# Tuning a nanobody against a clan AA aspartic protease

The surface this nanobody covers is a patch of strands and loops on a clan AA aspartic protease from unclassified Ignavibacteriota. It combines a loop with accessible backbone, some hydrophobic side chains, and charges of both signs.

Target sequence, possibly one domain of the protein: MQTIGRIEKVNLVDLGFLDLDSKIDSGASTSALHAQNIKKVKIDDKYYVIFRMLDKSHPSYEDNDIKLPLYKIKRVKSSNGFTQKRYSIQTRMKLGKKIYRIEFTLTDRKDMKYPILLGTKFLKKKFLIDVSNKFIISSQ

Starting nanobody (VHH): EVQLVESGGGLVQAGGSLRLSCVASGINLKVDSMAWYRQPPGNERDWVATIRYSNRLYADSVKGRFTVSRDNAKNTLYLQMNSLEPEDTATYYCWDVATQIWGQGTLVTVSS

Co-folded model of the target and the binder:
């Protein structure tokens, strides 16, 4: 198993975004991507998600929407009992020298310090987390 | 109907150059993320390059040798391949990220 830092830089190669900071989050199951204006649309009998990547505070922000096929609808229950609907997409992510197919839930959380959270579904059986260091894989 | 058609493949000597084209119909390349992938004989498809607006990304194996570009007036994606080596031998595919549609591919063979 490869050692991963608590933060790594990744490229979303299909979406054209470079050097995004990712928090390695052993407390989350499915990975998450920070996005705004998230909506489901139907085009030619297929469902898509339209969203805006990141926000204006991020140097890679583009004032253009992204459209991707809807992968799953996930229902997430908060500690207060309220249920939220979240859409997910699949895309390819470069981490170090490898490219991974990955599912992201899209979330509009203003409190996200990092644009990407990498959860246990992605991490398990691949990585050991070094919580004391950052950029172990992505510094190579 | 969305369609991607690659062309420009062929046989070339190592150290040579080729320019691939991907003509799109039924989509607007200006707003879509577009990528080149390649499938070497007997292997899976590997990512080569992506273009989205002003952003261009390259796989490490091709960085400095390949250049992705597009002509929005012609709705055409290009891949300029320089300093070709035998390991670049593959079928090259155009990929539209939004619609998840592949072209049919164009074969590049690099001989030593």
């Amino acid at each position: 198993m490869q050692t991963i830092g608590r933060i790594e830089k990744v490229n979303l190669v299909d979406l054209g975004f470079l050097d995004l900071d990712s928090k390695i989050d052993s407390g989350a199951s499915t990975s998450a991507l920070h996005a705004q204006n998230i909506k489901k649309v139907k085009i030619d009998d297929k469902y898509y998600v339209i969203f805006r990547m990141l926000d204006k505070s991020h140097p890679s922000y583009e004032d253009n929407d992204i459209k991707l096929p809807l992968y799953k609808i996930k229902r997430v229950k908060s500690s207060n009992g309220f249920t939220q609907k979240r859409y997910s997409i699949q895309t390819r992510m470069k981490l170090g020298k490898k490219i991974y197919r990955i599912e992201f839930t899209l979330t509009d959380r203003k409190d996200m310090k990092y644009p990407i959270l990498l959860g246990t579904k992605f991490l398990k059986k691949k990585f050991l987390i070094d919580v004391s260091n950052k950029f172990i894989i992505s510094s190579q | 109907e969305v369609q991607l058609v690659e062309s420009g493949g062929g046989l070339v000597q190592a150290g040579g150059s080729l320019r691939l084209s991907c003509v799109a119909s039924g989509i607007n390349l200006k707003v879509d993320s577009m990528a080149w992938y390649r499938q070497p004989p007997g292997n899976e498809r590997d990512w080569v390059a992506t273009i989205r607006y002003s952003n261009r990304l390259y796989a490490d194996s091709v960085k400095g040798r390949f250049t992705v570009s597009r002509d929005n007036a012609k709705n055409t994606l290009y891949l300029q391949m320089n300093s070709l080596e035998p390991e670049d031998t593959a079928t090259y595919y155009c990929w539209d990220v939004a619609t998840q549609i592949w072209g049919q591919g164009t074969l590049v063979t690099v001989s030593s």

Every structure and binding outcome here is a computed prediction, not a measurement. Numbering is sequential along each chain and follows no antibody scheme. Each round changes the current lead, meaning the best binder so far.

## Round 1: T50L+V97F

The predicted binding outlook for T50L+V97F is strongly negative. In the starting binder, T50 in CDR2 hydrogen-bonds to the backbone of target V13 and rests against target V13 and D14. Binder V97, in CDR3, also touches D14.

Leucine removes the threonine hydroxyl, and both replacements add bulk beside the same target loop. Crowding is plausible, but the variant has no reliable placement in which to check this. The starting design remains the lead.

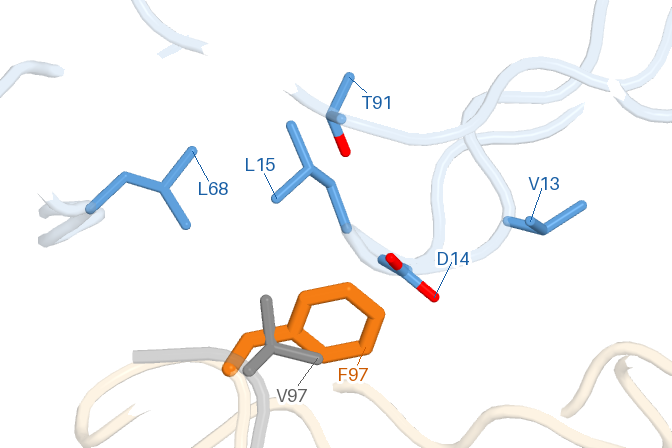
V97F, overlaid on the earlier pose near target D14, L15 and L68, with the old side chain gray, the new one orange and target residues blue. Here and below, any dashes link polar atoms that lie close in one sampled model; the discussion ignores those that don't recur across predictions.

## Round 2: T50M+V97I

T50M+V97I is predicted to be strongly affinity-reducing. Binder M50 touches target G16 and gives up the hydrogen bond to V13, while binder I97 meets target L68 instead of D14.

Elsewhere, binder W95 gains contact with target D14 and R92, but the salt bridge from binder D60 to target K94 disappears. The new packing seems a poor exchange for the polar contacts, and both changes are dropped.

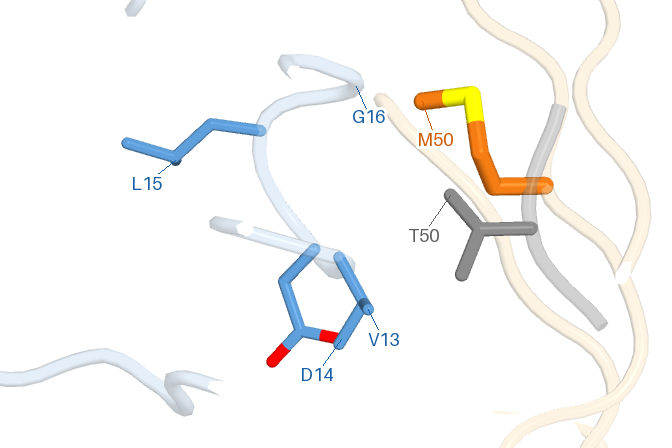
T50M beside target V13, D14, L15 and G16.

## Round 3: T50R+V97T

Following T50R+V97T, the binder is expected to bind far less tightly than the current lead. No dependable binding geometry emerges, so the new contacts are unknown.

Threonine is about the size of the valine it replaces, whereas arginine puts a long, charged chain where T50 sits against the target backbone. That makes T50R the likelier culprit, although this round cannot separate them. Neither is kept.

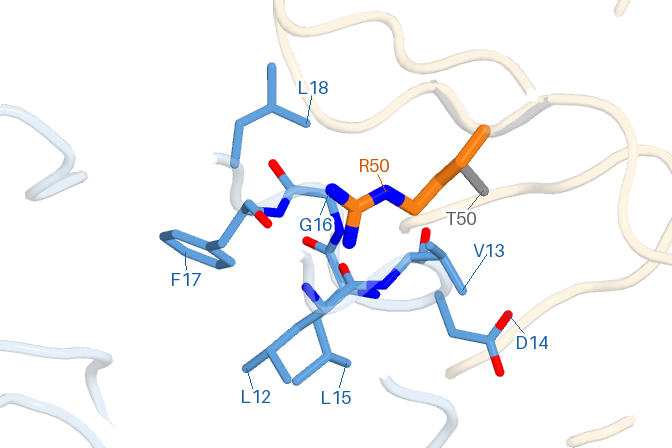
T50R, overlaid on the earlier pose, beside target L12 through L18.

## Round 4: S33L+T50H+A98L

S33L+T50H+A98L greatly weakens predicted binding. Binder S33 in CDR1 hydrogen-bonds to the backbone of target D14, while its leucine replacement only grazes target L15 and I66. Binder H50 bonds to the D14 backbone instead of V13's. In CDR3, L98 keeps alanine's contact with target K67 and also reaches target Y48.

Binder N55 loses its bond to the target G16 backbone as binder R52 gains one, which suggests that CDR2 is seated differently. No single change can be blamed, and the lead stands.

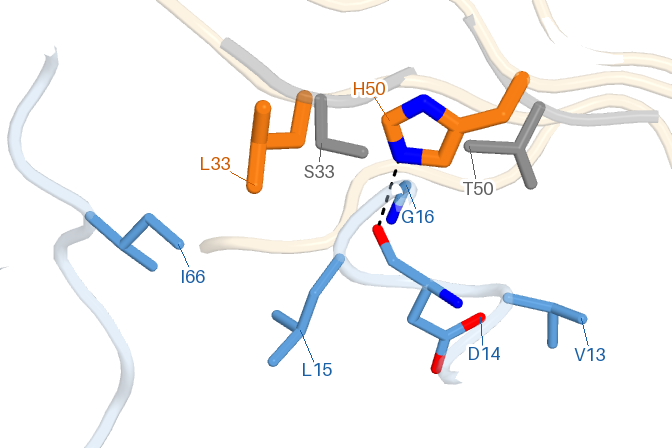
T50H and S33L with target V13 through G16 and I66.

## Round 5: Y53R+N55R

With Y53R+N55R, the binder is predicted to perform like the current lead. Both positions lie in CDR2. R53 preserves tyrosine's contact with target N64 and adds a hydrogen bond to it. R55 retains the bond to the target G16 backbone, reaches target S60 and F17, and replaces a hydrogen bond to target E62 with a salt bridge.

The cost of desolvating and ordering flexible arginines may cancel these gains. The pair is not carried forward.

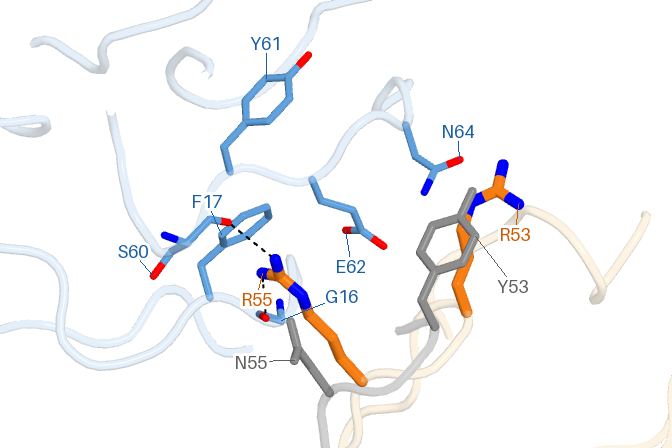
N55R and Y53R near target G16, F17, S60, E62 and N64.

## Round 6: L57E

The computed binding outlook for L57E is positive. At this CDR2 position, glutamate lies against target G16 and L18, just as leucine does.

The neighbors shift: binder W47 trades target I99 for L18, binder T50 moves its packing from target V13 to G16, and binder Y37 loses a hydrogen bond to target R92. These contacts do not clearly explain the gain. L57E becomes part of the lead.

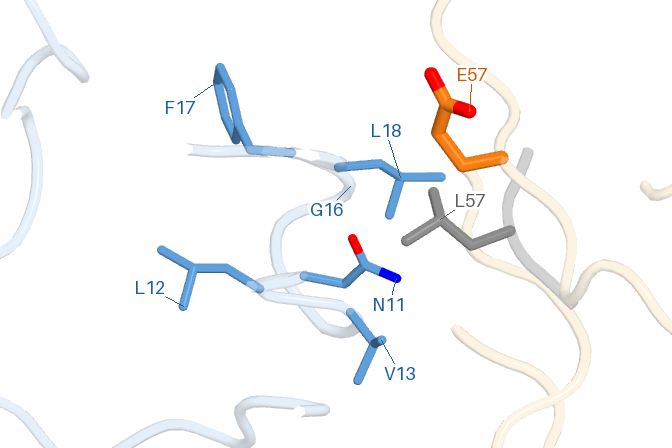
L57E near target V13, G16, F17 and L18.

## Round 7: D32E+T50I+Y58P

D32E+T50I+Y58P comes out as sharply affinity-reducing in the prediction. In the lead, D32 in CDR1 only brushes target K67, and Y58 in CDR2 only brushes target L18. The variant cannot be placed with any certainty.

Isoleucine keeps threonine's branched shape but lacks its hydroxyl, so it probably forfeits the bond to target V13. Proline could also distort the CDR2 backbone. All three changes are discarded.

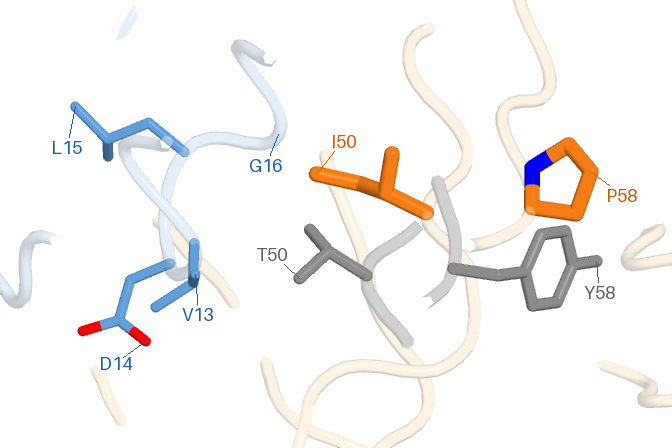
T50I and Y58P, shown with target V13 through G16.

## Round 8: N55D

After N55D, the binder is expected to hold the target less tightly. Binder N55 hydrogen-bonds to target E62, whereas aspartate puts a negative charge next to that carboxylate. Binder T50 also loses contact with target G16.

This is a lone change between side chains of nearly the same shape, so charge repulsion is a reasonable explanation. The lead keeps N55.

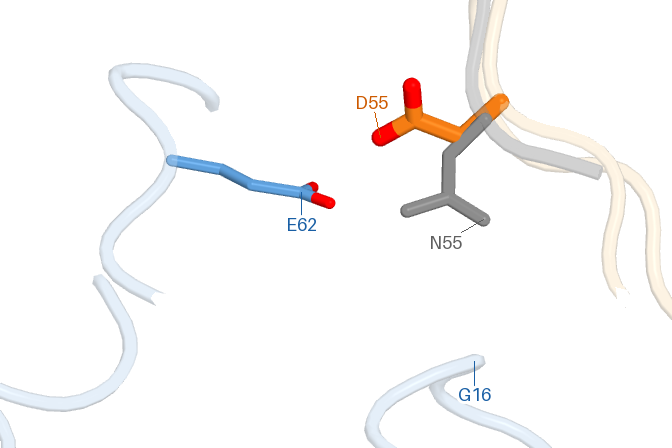
N55D with target G16 and E62.

## Round 9: S33D+Y53N

S33D+Y53N weakens modelled binding. Binder D33 loses serine's bond to the target D14 backbone and finds no lasting partner. Binder N53 only skims target N64, which tyrosine contacts more fully.

An acid near D14 may be unwelcome, and asparagine may be too short to replace the ring. Either could account for the loss, and neither is retained.

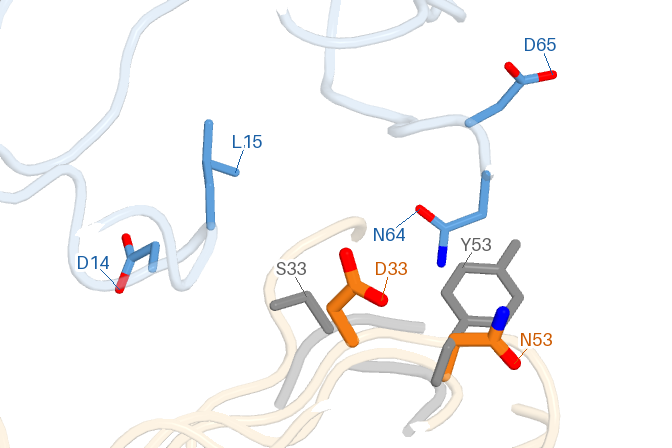
Y53N and S33D near target D14, L15, N64 and D65.

## Round 10: S33N+T50W

Carrying S33N+T50W, the binder is predicted to underperform the current lead by a wide margin. Both original residues are small and hydrogen-bond to the target backbone, S33 at D14 and T50 at V13.

The variant yields no trustworthy complex. Tryptophan is probably too large for this spot, which would fit the other bulkier replacements at position 50. The lead is unchanged.

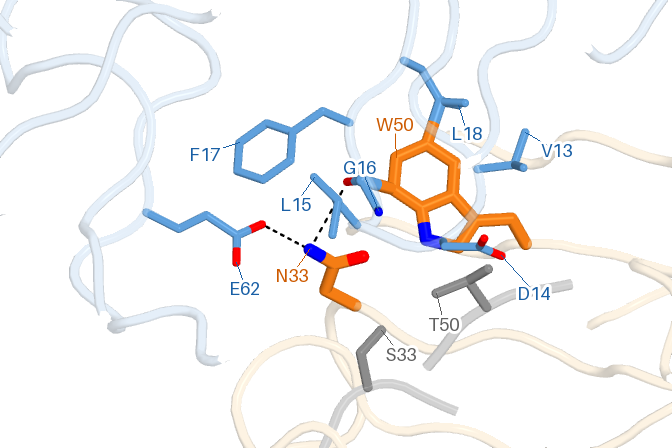
T50W and S33N with target V13 through L18 and E62.

## Round 11: N55K+V97T

For N55K+V97T, the predicted outlook is favorable. Binder K55 forms a salt bridge with target E62, where asparagine offers a hydrogen bond, and also bonds to the target G16 backbone. Binder T97 keeps valine's contact with target D14, adds a bond to its backbone and touches target L68. Binder Y37 regains its bond to target R92, and binder W95 meets D14.

Both changes look chemically well matched, so neither gets sole credit. Since T97 is tolerated here, suspicion for round 3 falls more heavily on R50. The pair joins L57E in the lead.

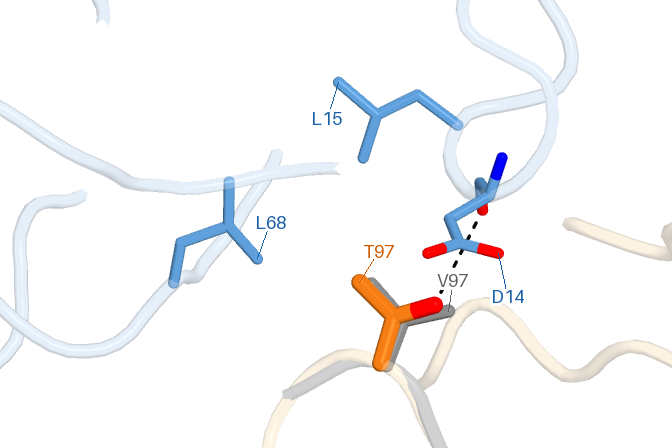
V97T beside target D14, L15 and L68.

## Round 12: A98N

A98N is computed to be affinity-neutral. In the current lead, A98 makes only glancing contact with target Y48, K67 and P69. Asparagine hydrogen-bonds to the K67 backbone, and binder Q100 gains a bond to the backbone of target Q90, while binder T97 loses target L68.

The new bonds may do little more than replace bonds to water. A98 stays.

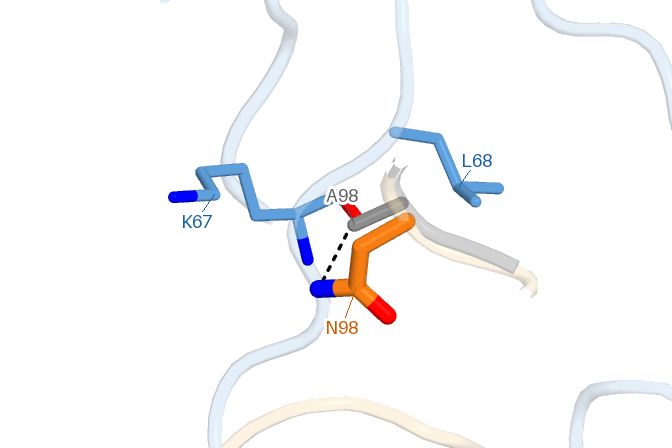
A98N next to target K67 and L68.

## Round 13: S33I+E57F+A98D

Following S33I+E57F+A98D, the binder is expected to bind more tightly. Binder I33 exchanges serine's backbone hydrogen bond for hydrophobic contact with target L15 and I66. Binder F57 covers target G16 and L18, as glutamate does, and binder D98 turns a marginal contact with target K67 into a salt bridge.

CDR1 also engages more widely, with N28 bonding to target D44 and L29 settling against target I43 and Y48. In return, binder K55 lets go of target G16 and binder T97 of target L68. Better hydrophobic fit and charge pairing plausibly outweigh those losses, though the contributions are not isolated. All three changes enter the lead.

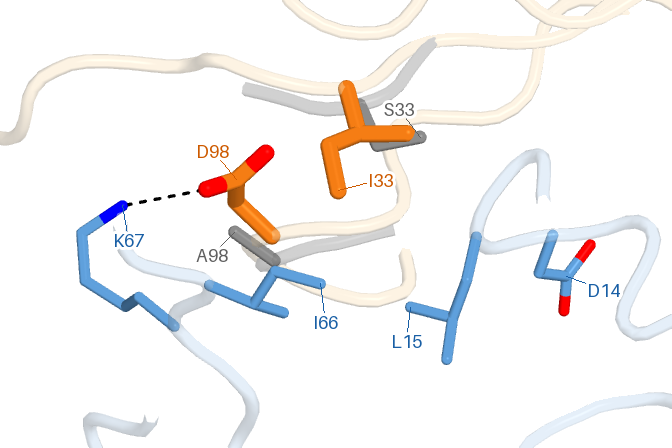
S33I and A98D with target D14, L15, I66 and K67.

## Round 14: T99H

T99H has essentially no effect on predicted binding. T99 in CDR3 is only just within reach of target Y48 and P69, while histidine leans against Y48.

However, binder L29 loses target I43 and Y48, and a salt bridge from binder D32 to target K67 disappears. CDR3 seems to gain at CDR1's expense, and the change is not adopted.

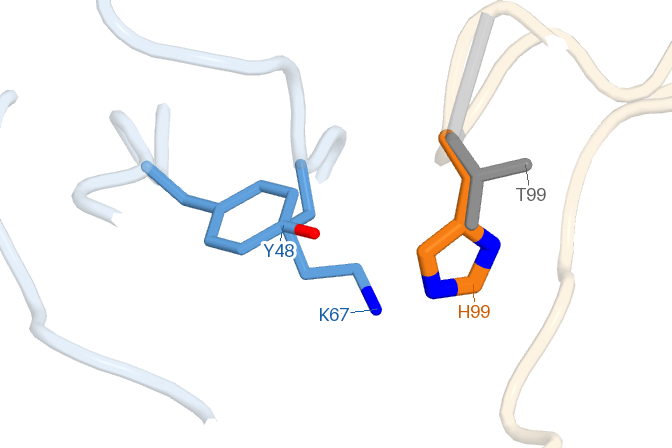
T99H near target Y48 and K67.

## Round 15: N28T+D98N

With N28T+D98N, the binder is predicted to roughly match the current lead. Binder T28 preserves the hydrogen bond to target D44. Binder N98 swaps the salt bridge with target K67 for a bond to its backbone, and binder D32 loses its bridge to K67 too.

This suggests that a negative charge at position 98 is not essential. The lead stays as it is.

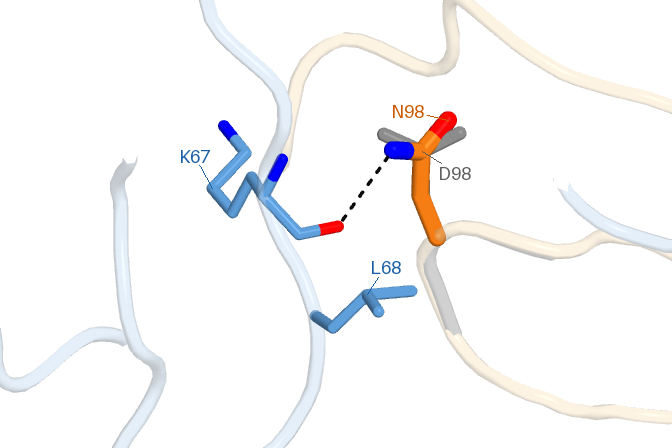
D98N beside target K67 and L68.

## The final design: S33I+N55K+L57F+V97T+A98D

The best design overall is the lead from round 13, which is predicted to bind far better than the start and has a confidently modelled interface.

Final sequence: EVQLVESGGGLVQAGGSLRLSCVASGINLKVDIMAWYRQPPGNERDWVATIRYSKRFYADSVKGRFTVSRDNAKNTLYLQMNSLEPEDTATYYCWDTDTQIWGQGTLVTVSS

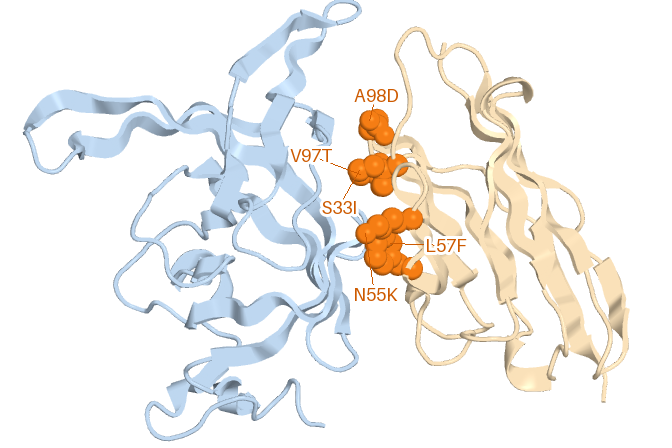
The final complex, with the target pale blue, the binder pale orange and side chains that differ from the start as orange spheres.

## What this target wants from a binder

The predictions favor small hydroxyl side chains against the target's V13 and D14 backbone, supplied by binder T50 and T97. Binder Y37 and W95 engage target D14 and R92, and binder W47 covers target V13 and L18, although these aromatic positions are never varied.

Around that center, the favored design has hydrophobic side chains at binder position 33, facing target L15 and I66, and at 57, facing target G16 and L18. Glutamate also serves at 57. Binder position 55 suits lysine opposite target E62, position 53 appears to need enough length to reach target N64, and position 98 accepts aspartate or asparagine opposite target K67.

The predictions argue most strongly against enlarging binder T50: every variant that does so fares far worse, though always alongside other changes. They also disfavor an acid at binder position 55, and possibly at 33. Extra contacts at the rim often bring no predicted gain, so check what each one displaces.